Student: What are the two sequences?

Tutor: The target is the DNA binding domain of a 6-O-methylguanine DNA methyltransferase from Gammaproteobacteria: MVAVELKQMIWQIVALIPEGKVATYGQVAKLCGYPGYARYVGQTLKQLPKDTLLPWHRVINAKGKIAFPVNTQAFQSQAMRLHDEGVKVIAGSISLKQYAWDGIVSEP

The starting design is a 75-residue minibinder: QVVEVTEEGAQRMLRNYLVVARKNKRLLAKEGVDFDAFVRAVEAGEEYEPPSPRVARMLIIPKEIRKLKLKLKAQ

The two are predicted to dock like this:
Amino acid sequence: MVAVELKQMIWQIVALIPEGKVATYGQVAKLCGYPGYARYVGQTLKQLPKDTLLPWHRVINAKGKIAFPVNTQAFQSQAMRLHDEGVKVIAGSISLKQYAWDGIVSEP
Amino acid sequence: QVVEVTEEGAQRMLRNYLVVARKNKRLLAKEGVDFDAFVRAVEAGEEYEPPSPRVARMLIIPKEIRKLKLKLKAQ
Repeated sequence: MVAVELKQMIWQIVALIPEGKVATYGQVAKLCGYPGYARYVGQTLKQLPKDTLLPWHRVINAKGKIAFPVNTQAFQSQAMRLHDEGVKVIAGSISLKQYAWDGIVSEP
Repeated sequence: QVVEVTEEGAQRMLRNYLVVARKNKRLLAKEGVDFDAFVRAVEAGEEYEPPSPRVARMLIIPKEIRKLKLKLKAQ
């Protein structure tokens, strides 16, 4: 067994979300093996540098909404990044039926 | 918070971290990153020095990959 930080597991799961798809904070937590840690996932992603290559913009809340307040630069940045990938964002909402990642990860 | 994974799981995490870099190869090249040299350094467990502070922020996952790889090499 190897000891790793939970934030590293979160980062590697987020890295696998395909372009044009989204995942919820709860889905990311569940895939890390820690269902119920959705708040911790959100806190972890907020600590990332804004110009990171990690696709944090693909993670949204369980209601299908961008979690940042609409009047913030973070909201606008996330919405723009999703639009650039062909994900339709309407008033901060994204259709989970249409855009949710199924969580399937291919093994080499 | 620290969690335990299998050695196979840790190797999978390393490969998953490299997915982001691979998907952004062209952007990284514009910022002065030789992608093949970067991948070779990570896979060998070697230090990789980002060519700029911007690249250091973009590649935060690779810095964490080095930490993970060093833990796997500790015996």

Student: Where do they meet?

Tutor: The binder's opening strand pairs with the target's N-terminal strand around Val2 and Val4. Its first helix lies across target Met9, Gln12, Ala15 and Leu16, and its third meets the target loop carrying Pro49, Asp51 and Leu53. All structures and changes in binding here are predictions, not measurements. Each round mutates the best design so far, the template.

Student: Are Asn16→Leu and Pro50→Ala expected to increase affinity for the target?

Tutor: Yes, a large increase is expected, and this variant becomes the template. Binder Asn16 hydrogen-bonds to target Gln12 and touches target Leu16. Leucine gives up that bond but packs against both and reaches target Val105, plausibly suiting this greasy patch better. Position 50 has no lasting contact either way. The pose also shifts, bringing binder Gln1 to target Tyr40, so neither mutation can take sole credit.

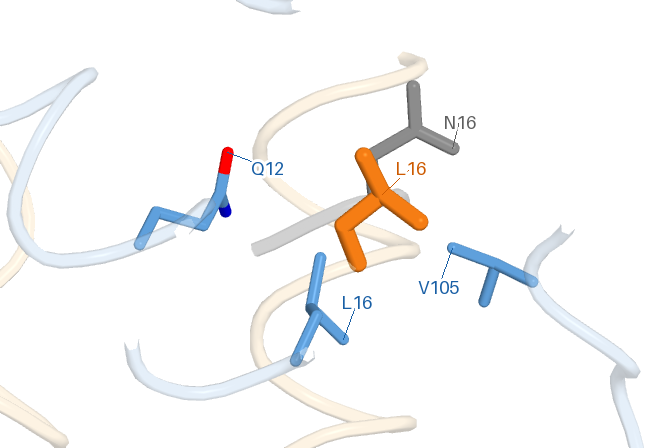
Asn16→Leu beside target Gln12, Leu16 and Val105, with the old binder overlaid on the new pose, the old side chain gray, the new one orange and target residues blue. Throughout, dashed lines are the polar contacts of just the one model drawn; some don't hold up in repeat predictions, and the text doesn't count them.

Student: Do Met13→Phe and Val20→Ala damage predicted binding?

Tutor: They do; predicted binding suffers. Binder Phe13 keeps methionine's contact with target Met9 and leans on Gln12, but the backbone hydrogen bond to Gln12 disappears. Ala20 still touches target Ala15 and Leu16, though with less hydrophobic surface to bury. Either change could be responsible.

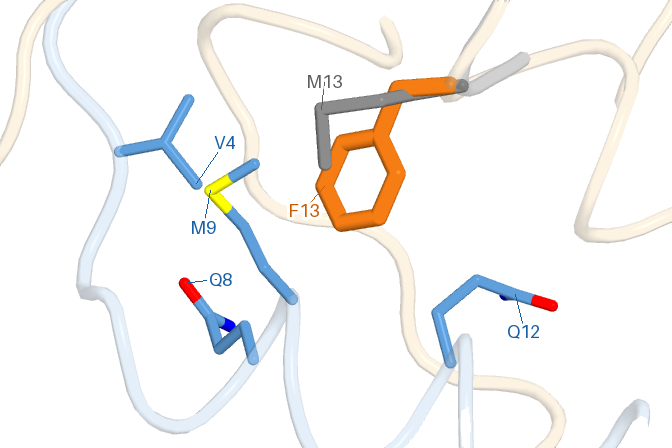
Met13→Phe with target Val4, Gln8, Met9 and Gln12.

Student: Pick the word for modelled binding with Val2→Ile and Leu16→Ile: stronger or weaker?

Tutor: Weaker, by prediction. Binder residue 2 moves from target Ala3 to Glu5, and Ile16 no longer reaches target Val105, perhaps because isoleucine branches nearer the backbone. Farther away, binder Arg54 and Val55 lose their hold on target Leu53.

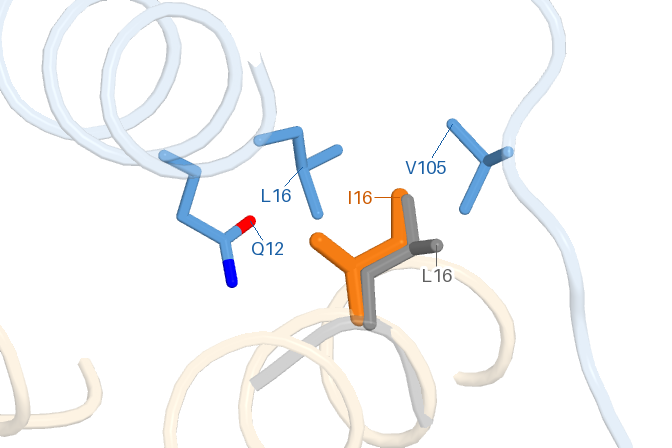
Leu16→Ile with target Gln12, Leu16 and Val105.

Student: Would Thr6→Ile and Glu64→Phe be expected to strengthen the grip?

Tutor: No, the modelled grip is much weaker. Binder Thr6 rests on target Met1, whereas Ile6 finds no regular partner. Glu64 only grazes the target's strand, and Phe64 settles against target Glu5. The pose shifts and binder Gln1 loses its hydrogen bonds to target Leu6 and Tyr40, suggesting that the strand pairing is disturbed.

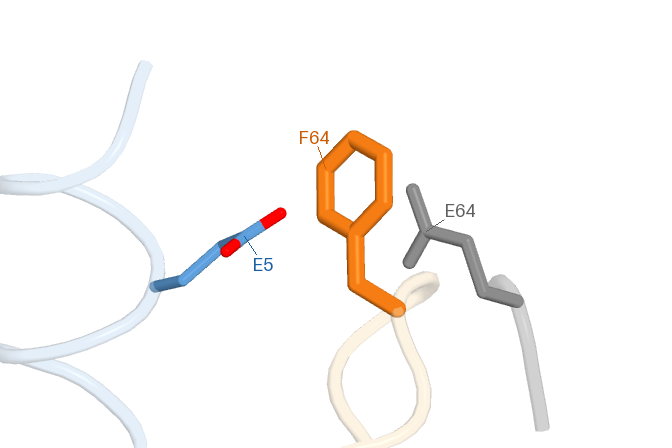
Glu64→Phe near target Glu5, with the old binder overlaid on the new pose.

Student: Is the variant with Val20→His and Glu64→Gln predicted to bind weaker than the template, or stronger?

Tutor: Much weaker, the prediction says, and no reliable pose emerges. Binder Val20 sits on target Ala15 and Leu16, a nonpolar spot that may not suit a larger, polar ring. Glu64 hardly meets the target, but its part can't be separated out.

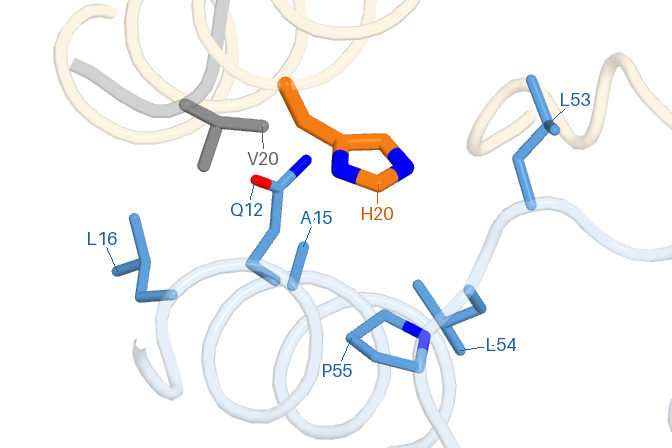
Val20→His with target Gln12, Ala15, Leu16, Leu53, Leu54 and Pro55.

Student: Is the variant with Val3→Ala and Leu16→Pro expected to be worse at binding than the template?

Tutor: Yes, it is predicted to be far worse. Binder Val3 pairs its backbone with target Val4 and packs against Leu6 and Tyr34; Ala3 keeps none of this, and neighboring Gln1 comes loose too. Pro16 retains only target Gln12. Proline also lacks the backbone NH a helix needs, so both regions may suffer.

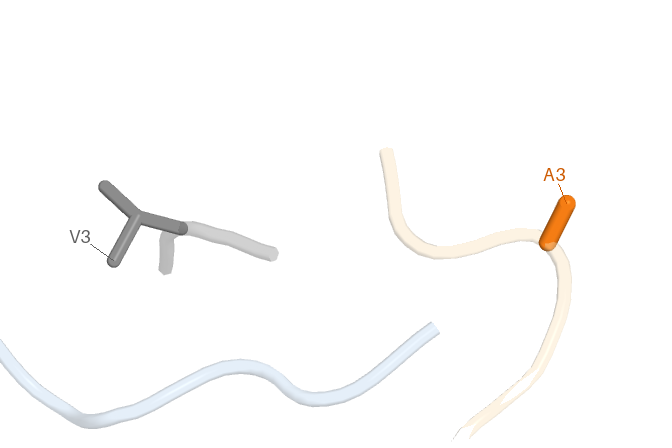
Val3→Ala, with the old binder overlaid on the new pose and no target residue close enough to draw.

Student: Are Met13→Trp and Ile60→Glu expected to raise affinity?

Tutor: No; a large decrease is expected, with no trustworthy placement of the binder. Binder Met13 lies against target Met9, where a rigid tryptophan may not fit. Glu60 adds a charge to a binder loop that only brushes target Gln8. Without a pose, both explanations are guesses.

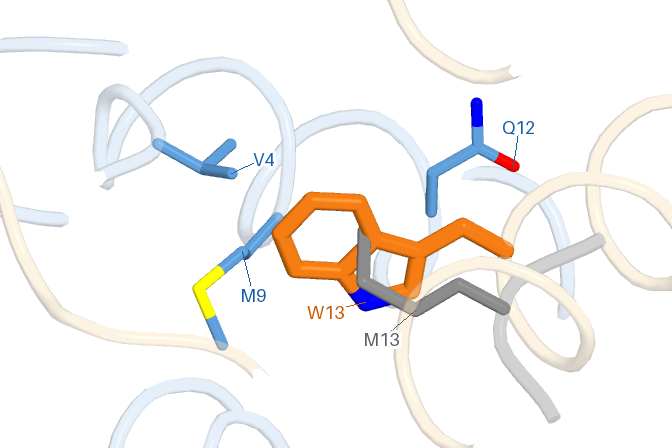
Met13→Trp with target Val4, Met9 and Gln12.

Student: Assess whether Val2→Glu and Pro62→Ala harm computed binding.

Tutor: They do, badly, according to the prediction, which leaves the pose uncertain. Binder Val2 packs against target Ala3, and glutamate is a poorer strand former that could also be repelled by target Glu5. Binder Pro62 rests on target Gln8, and its ring may help hold its loop in shape.

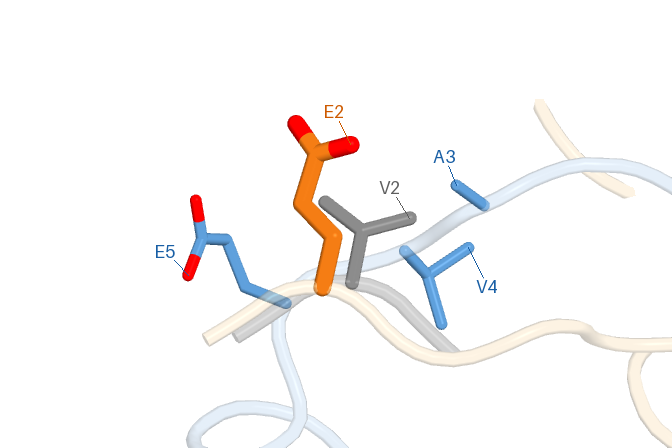
Val2→Glu with target Ala3, Val4 and Glu5.

Student: Is modelled binding stronger or weaker with Val5→Ile and Pro62→Ala?

Tutor: Predicted binding is far weaker, again without a dependable pose. Binder Val5 pairs its backbone with target Val2 and packs against that residue and Met9. Isoleucine adds just one carbon, so either space is tight or the trouble lies in replacing Pro62, as in the previous round.

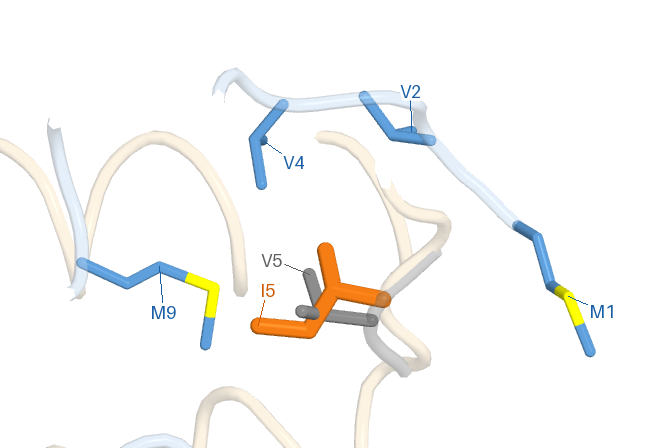
Val5→Ile with target Met1, Val2, Val4 and Met9.

Student: Would Val5→Gly and Glu64→Leu tighten the binder's predicted hold?

Tutor: No, the computed hold weakens sharply, and no pose is convincing. Glycine removes the binder side chain that meets target Val2 and Met9, and its flexibility tends to loosen strands. Leu64 replaces a residue at the interface's fringe, with an unknown share in the result.

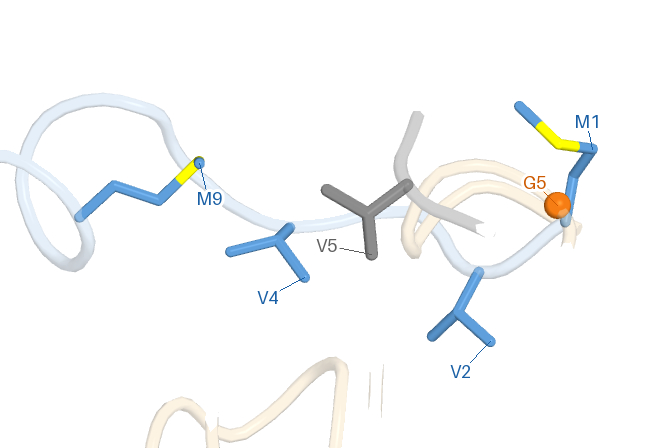
Val5→Gly with target Met1, Val2, Val4 and Met9, the variant overlaid on the template's pose.

Student: Is the variant with Arg54→Tyr and Ile60→Trp predicted to bind more weakly or more strongly?

Tutor: Far more weakly, by prediction; the binder can't be placed with confidence. Binder Arg54 packs against target Asp51 and Leu53 and hydrogen-bonds to the backbone of both. Tyrosine lacks the positive charge that suits an acidic neighbor, and Trp60 adds bulk where isoleucine makes only glancing contact.

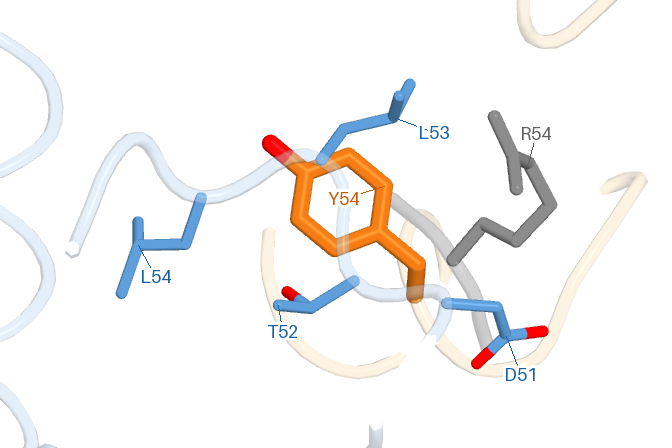
Arg54→Tyr with target Asp51, Thr52, Leu53 and Leu54, the variant overlaid on the template's pose.

Student: Is the variant with Leu16→Ile and Ile60→Leu expected to bind worse than the template?

Tutor: Yes, far worse in the prediction. Binder Leu60 picks up target Leu48, Pro49 and Leu54, but Ile16 again misses target Val105, and binder Arg54 and Val55 again let go of target Leu53. Both variants with Ile16 share these losses, hinting that shape at position 16 influences how the whole binder sits.

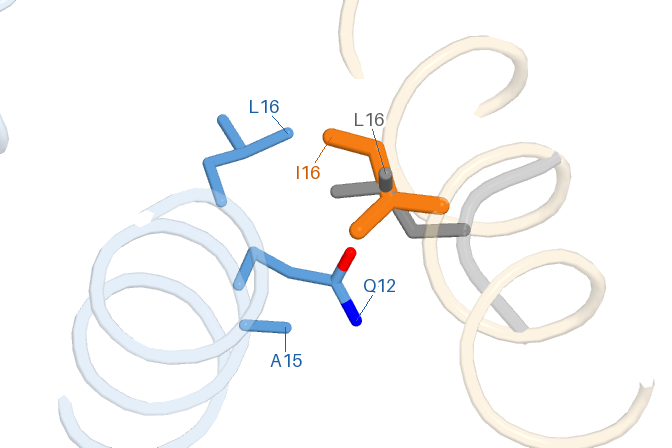
Leu16→Ile with target Gln12, Ala15 and Leu16, the old binder overlaid on the new pose.

Student: Is higher affinity expected from Val2→Phe and Asn24→Gln?

Tutor: No; a steep drop is expected. Binder Phe2 spreads from target Ala3 onto Val4 and Glu5, while Gln24 loses asparagine's faint touch on target Ala15. Binder Val5 trades its packing on target Val2 and Met9 for Val4, and Arg54 loses its backbone bond to target Leu53. The ring's extra contacts may come at the cost of better ones.

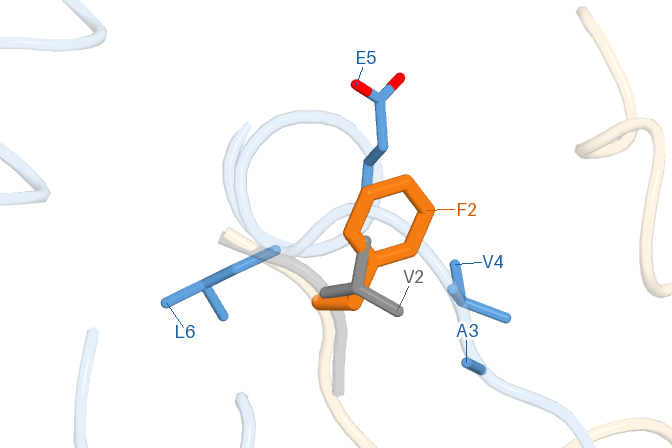
Val2→Phe with target Ala3, Val4, Glu5 and Leu6.

Student: Do Met13→Leu and Pro62→Ser hurt predicted binding?

Tutor: They do; modelled binding suffers greatly, and the pose is unresolved. Leucine keeps binder position 13 hydrophobic, but its branched shape may fit target Met9 less well than flexible methionine. Serine removes the binder's proline ring beside target Gln8, so the cause is ambiguous.

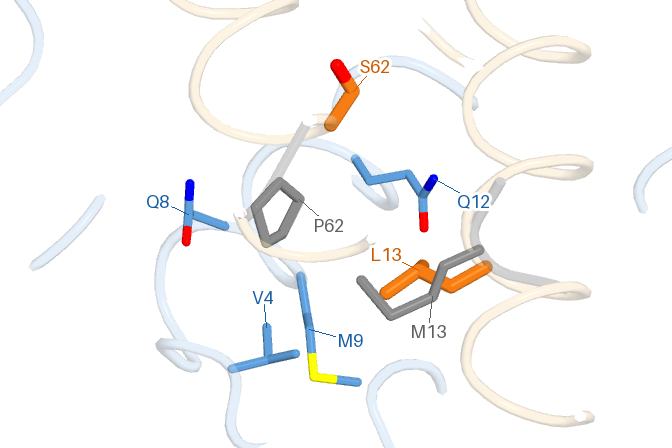
Met13→Leu and Pro62→Ser with target Val4, Gln8, Met9 and Gln12, the variant overlaid on the template's pose.

Student: Which word fits computed binding with Arg54→Tyr and Pro62→Glu: stronger or weaker?

Tutor: Much weaker is the prediction, with no credible pose. The binder gives up both the arginine beside target Asp51 and the proline on target Gln8. Each has been replaced in other variants with similar results, though never alone.

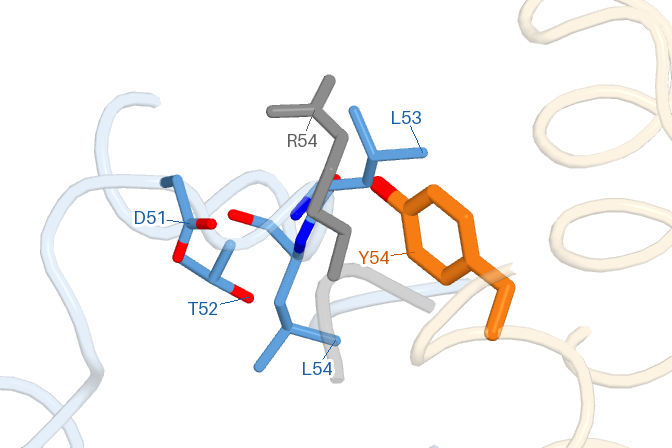
Arg54→Tyr beside target Asp51, Thr52, Leu53 and Leu54, the variant overlaid on the template's pose.

Student: Would Leu16→Ala and Arg57→Lys improve the modelled grip?

Tutor: No, they are predicted to weaken it greatly, leaving no secure pose. Alanine is probably too short to span target Gln12, Leu16 and Val105. Binder Arg57 lies against target Trp11 and Pro49; lysine keeps the charge but lacks the flat guanidinium group that can pack on such rings.

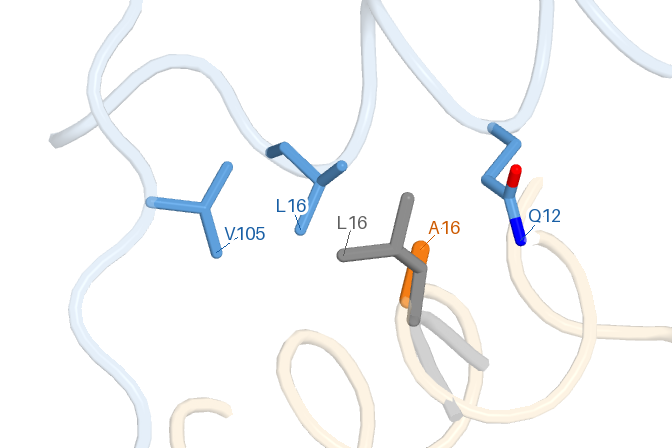
Leu16→Ala with target Gln12, Leu16 and Val105, the variant overlaid on the template's pose.

Student: Would the variant with Met13→Gln and Val20→Phe be expected to bind weaker or stronger than the template?

Tutor: It is expected to be much weaker. Binder Gln13 keeps the contact with target Met9 and the backbone bond to Gln12, and Phe20 still meets target Ala15 and Leu16. Binder Val19 slips off target Leu16, but the contacts hardly explain so large a drop. A polar group against Met9, or crowding at position 20, might contribute.

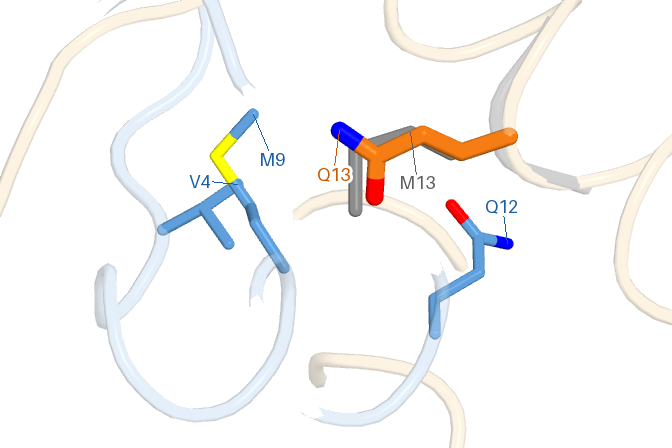
Met13→Gln with target Val4, Met9 and Gln12.

Student: Is the variant with Glu31→Tyr and Pro53→Glu predicted to be a worse binder than the template?

Tutor: No, it is predicted to be better, and it becomes the template. Binder Glu31 already touches target Leu53, and tyrosine offers that leucine a more hydrophobic face. Binder Pro53 has no consistent contact, and Glu53 just skims target Pro49. Next door, binder Arg54 gains a salt bridge to target Asp51 while losing its packing on Leu53, and binder Val19 leaves target Val105. The ring or the salt bridge could account for the gain.

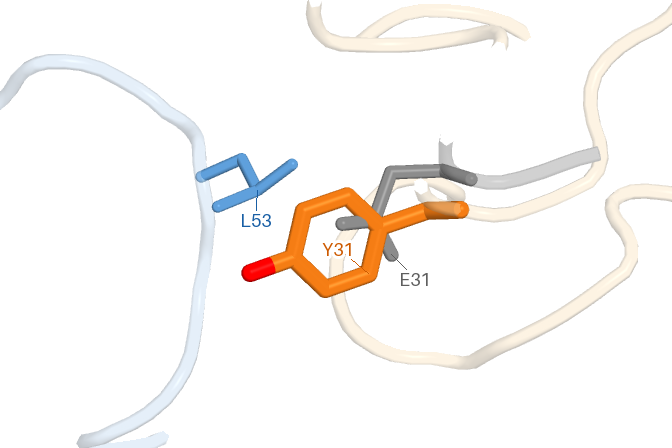
Glu31→Tyr with target Leu53.

Student: Which design is best overall?

Tutor: That one, carrying Asn16→Leu, Glu31→Tyr, Pro50→Ala and Pro53→Glu. Its interface is confidently modelled, and its predicted binding is far better than the starting design's.

Its sequence is: QVVEVTEEGAQRMLRLYLVVARKNKRLLAKYGVDFDAFVRAVEAGEEYEAPSERVARMLIIPKEIRKLKLKLKAQ

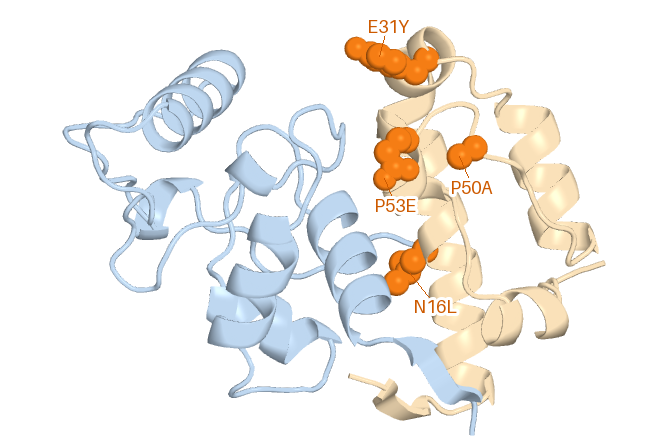
The final complex, with the target pale blue, the binder pale orange and side chains that differ from the start as orange spheres.

Student: So what does this target want from a binder?

Tutor: Mutations come in pairs here, so preferences at single positions are inferences. The predictions favor a strand paired with the target's N-terminus, with compact valines at binder positions 2, 3 and 5, flanked by Gln1 and Thr6. Along the first helix, they favor flexible Met13 against target Met9, Leu16 reaching target Val105, and modestly sized Val20 on target Ala15 and Leu16. Binder Arg12 and Arg15 add salt bridges to target Glu107, though neither is varied.

At the target's loop, they favor surrounding Leu53 with hydrophobic groups, here binder Leu27, Tyr31, Val55 and Met58. They also favor keeping binder Arg54 beside target Asp51, Arg57 on target Trp11 and Pro49, and Pro62 on target Gln8.

They argue against replacing Pro62, putting bulky rings at binder positions 2, 13 or 20, shrinking the strand's valines, or using isoleucine, alanine or proline at 16. Above all, they disfavor adding contacts in one place while loosening the paired strand or the hold on the target's Leu53 loop.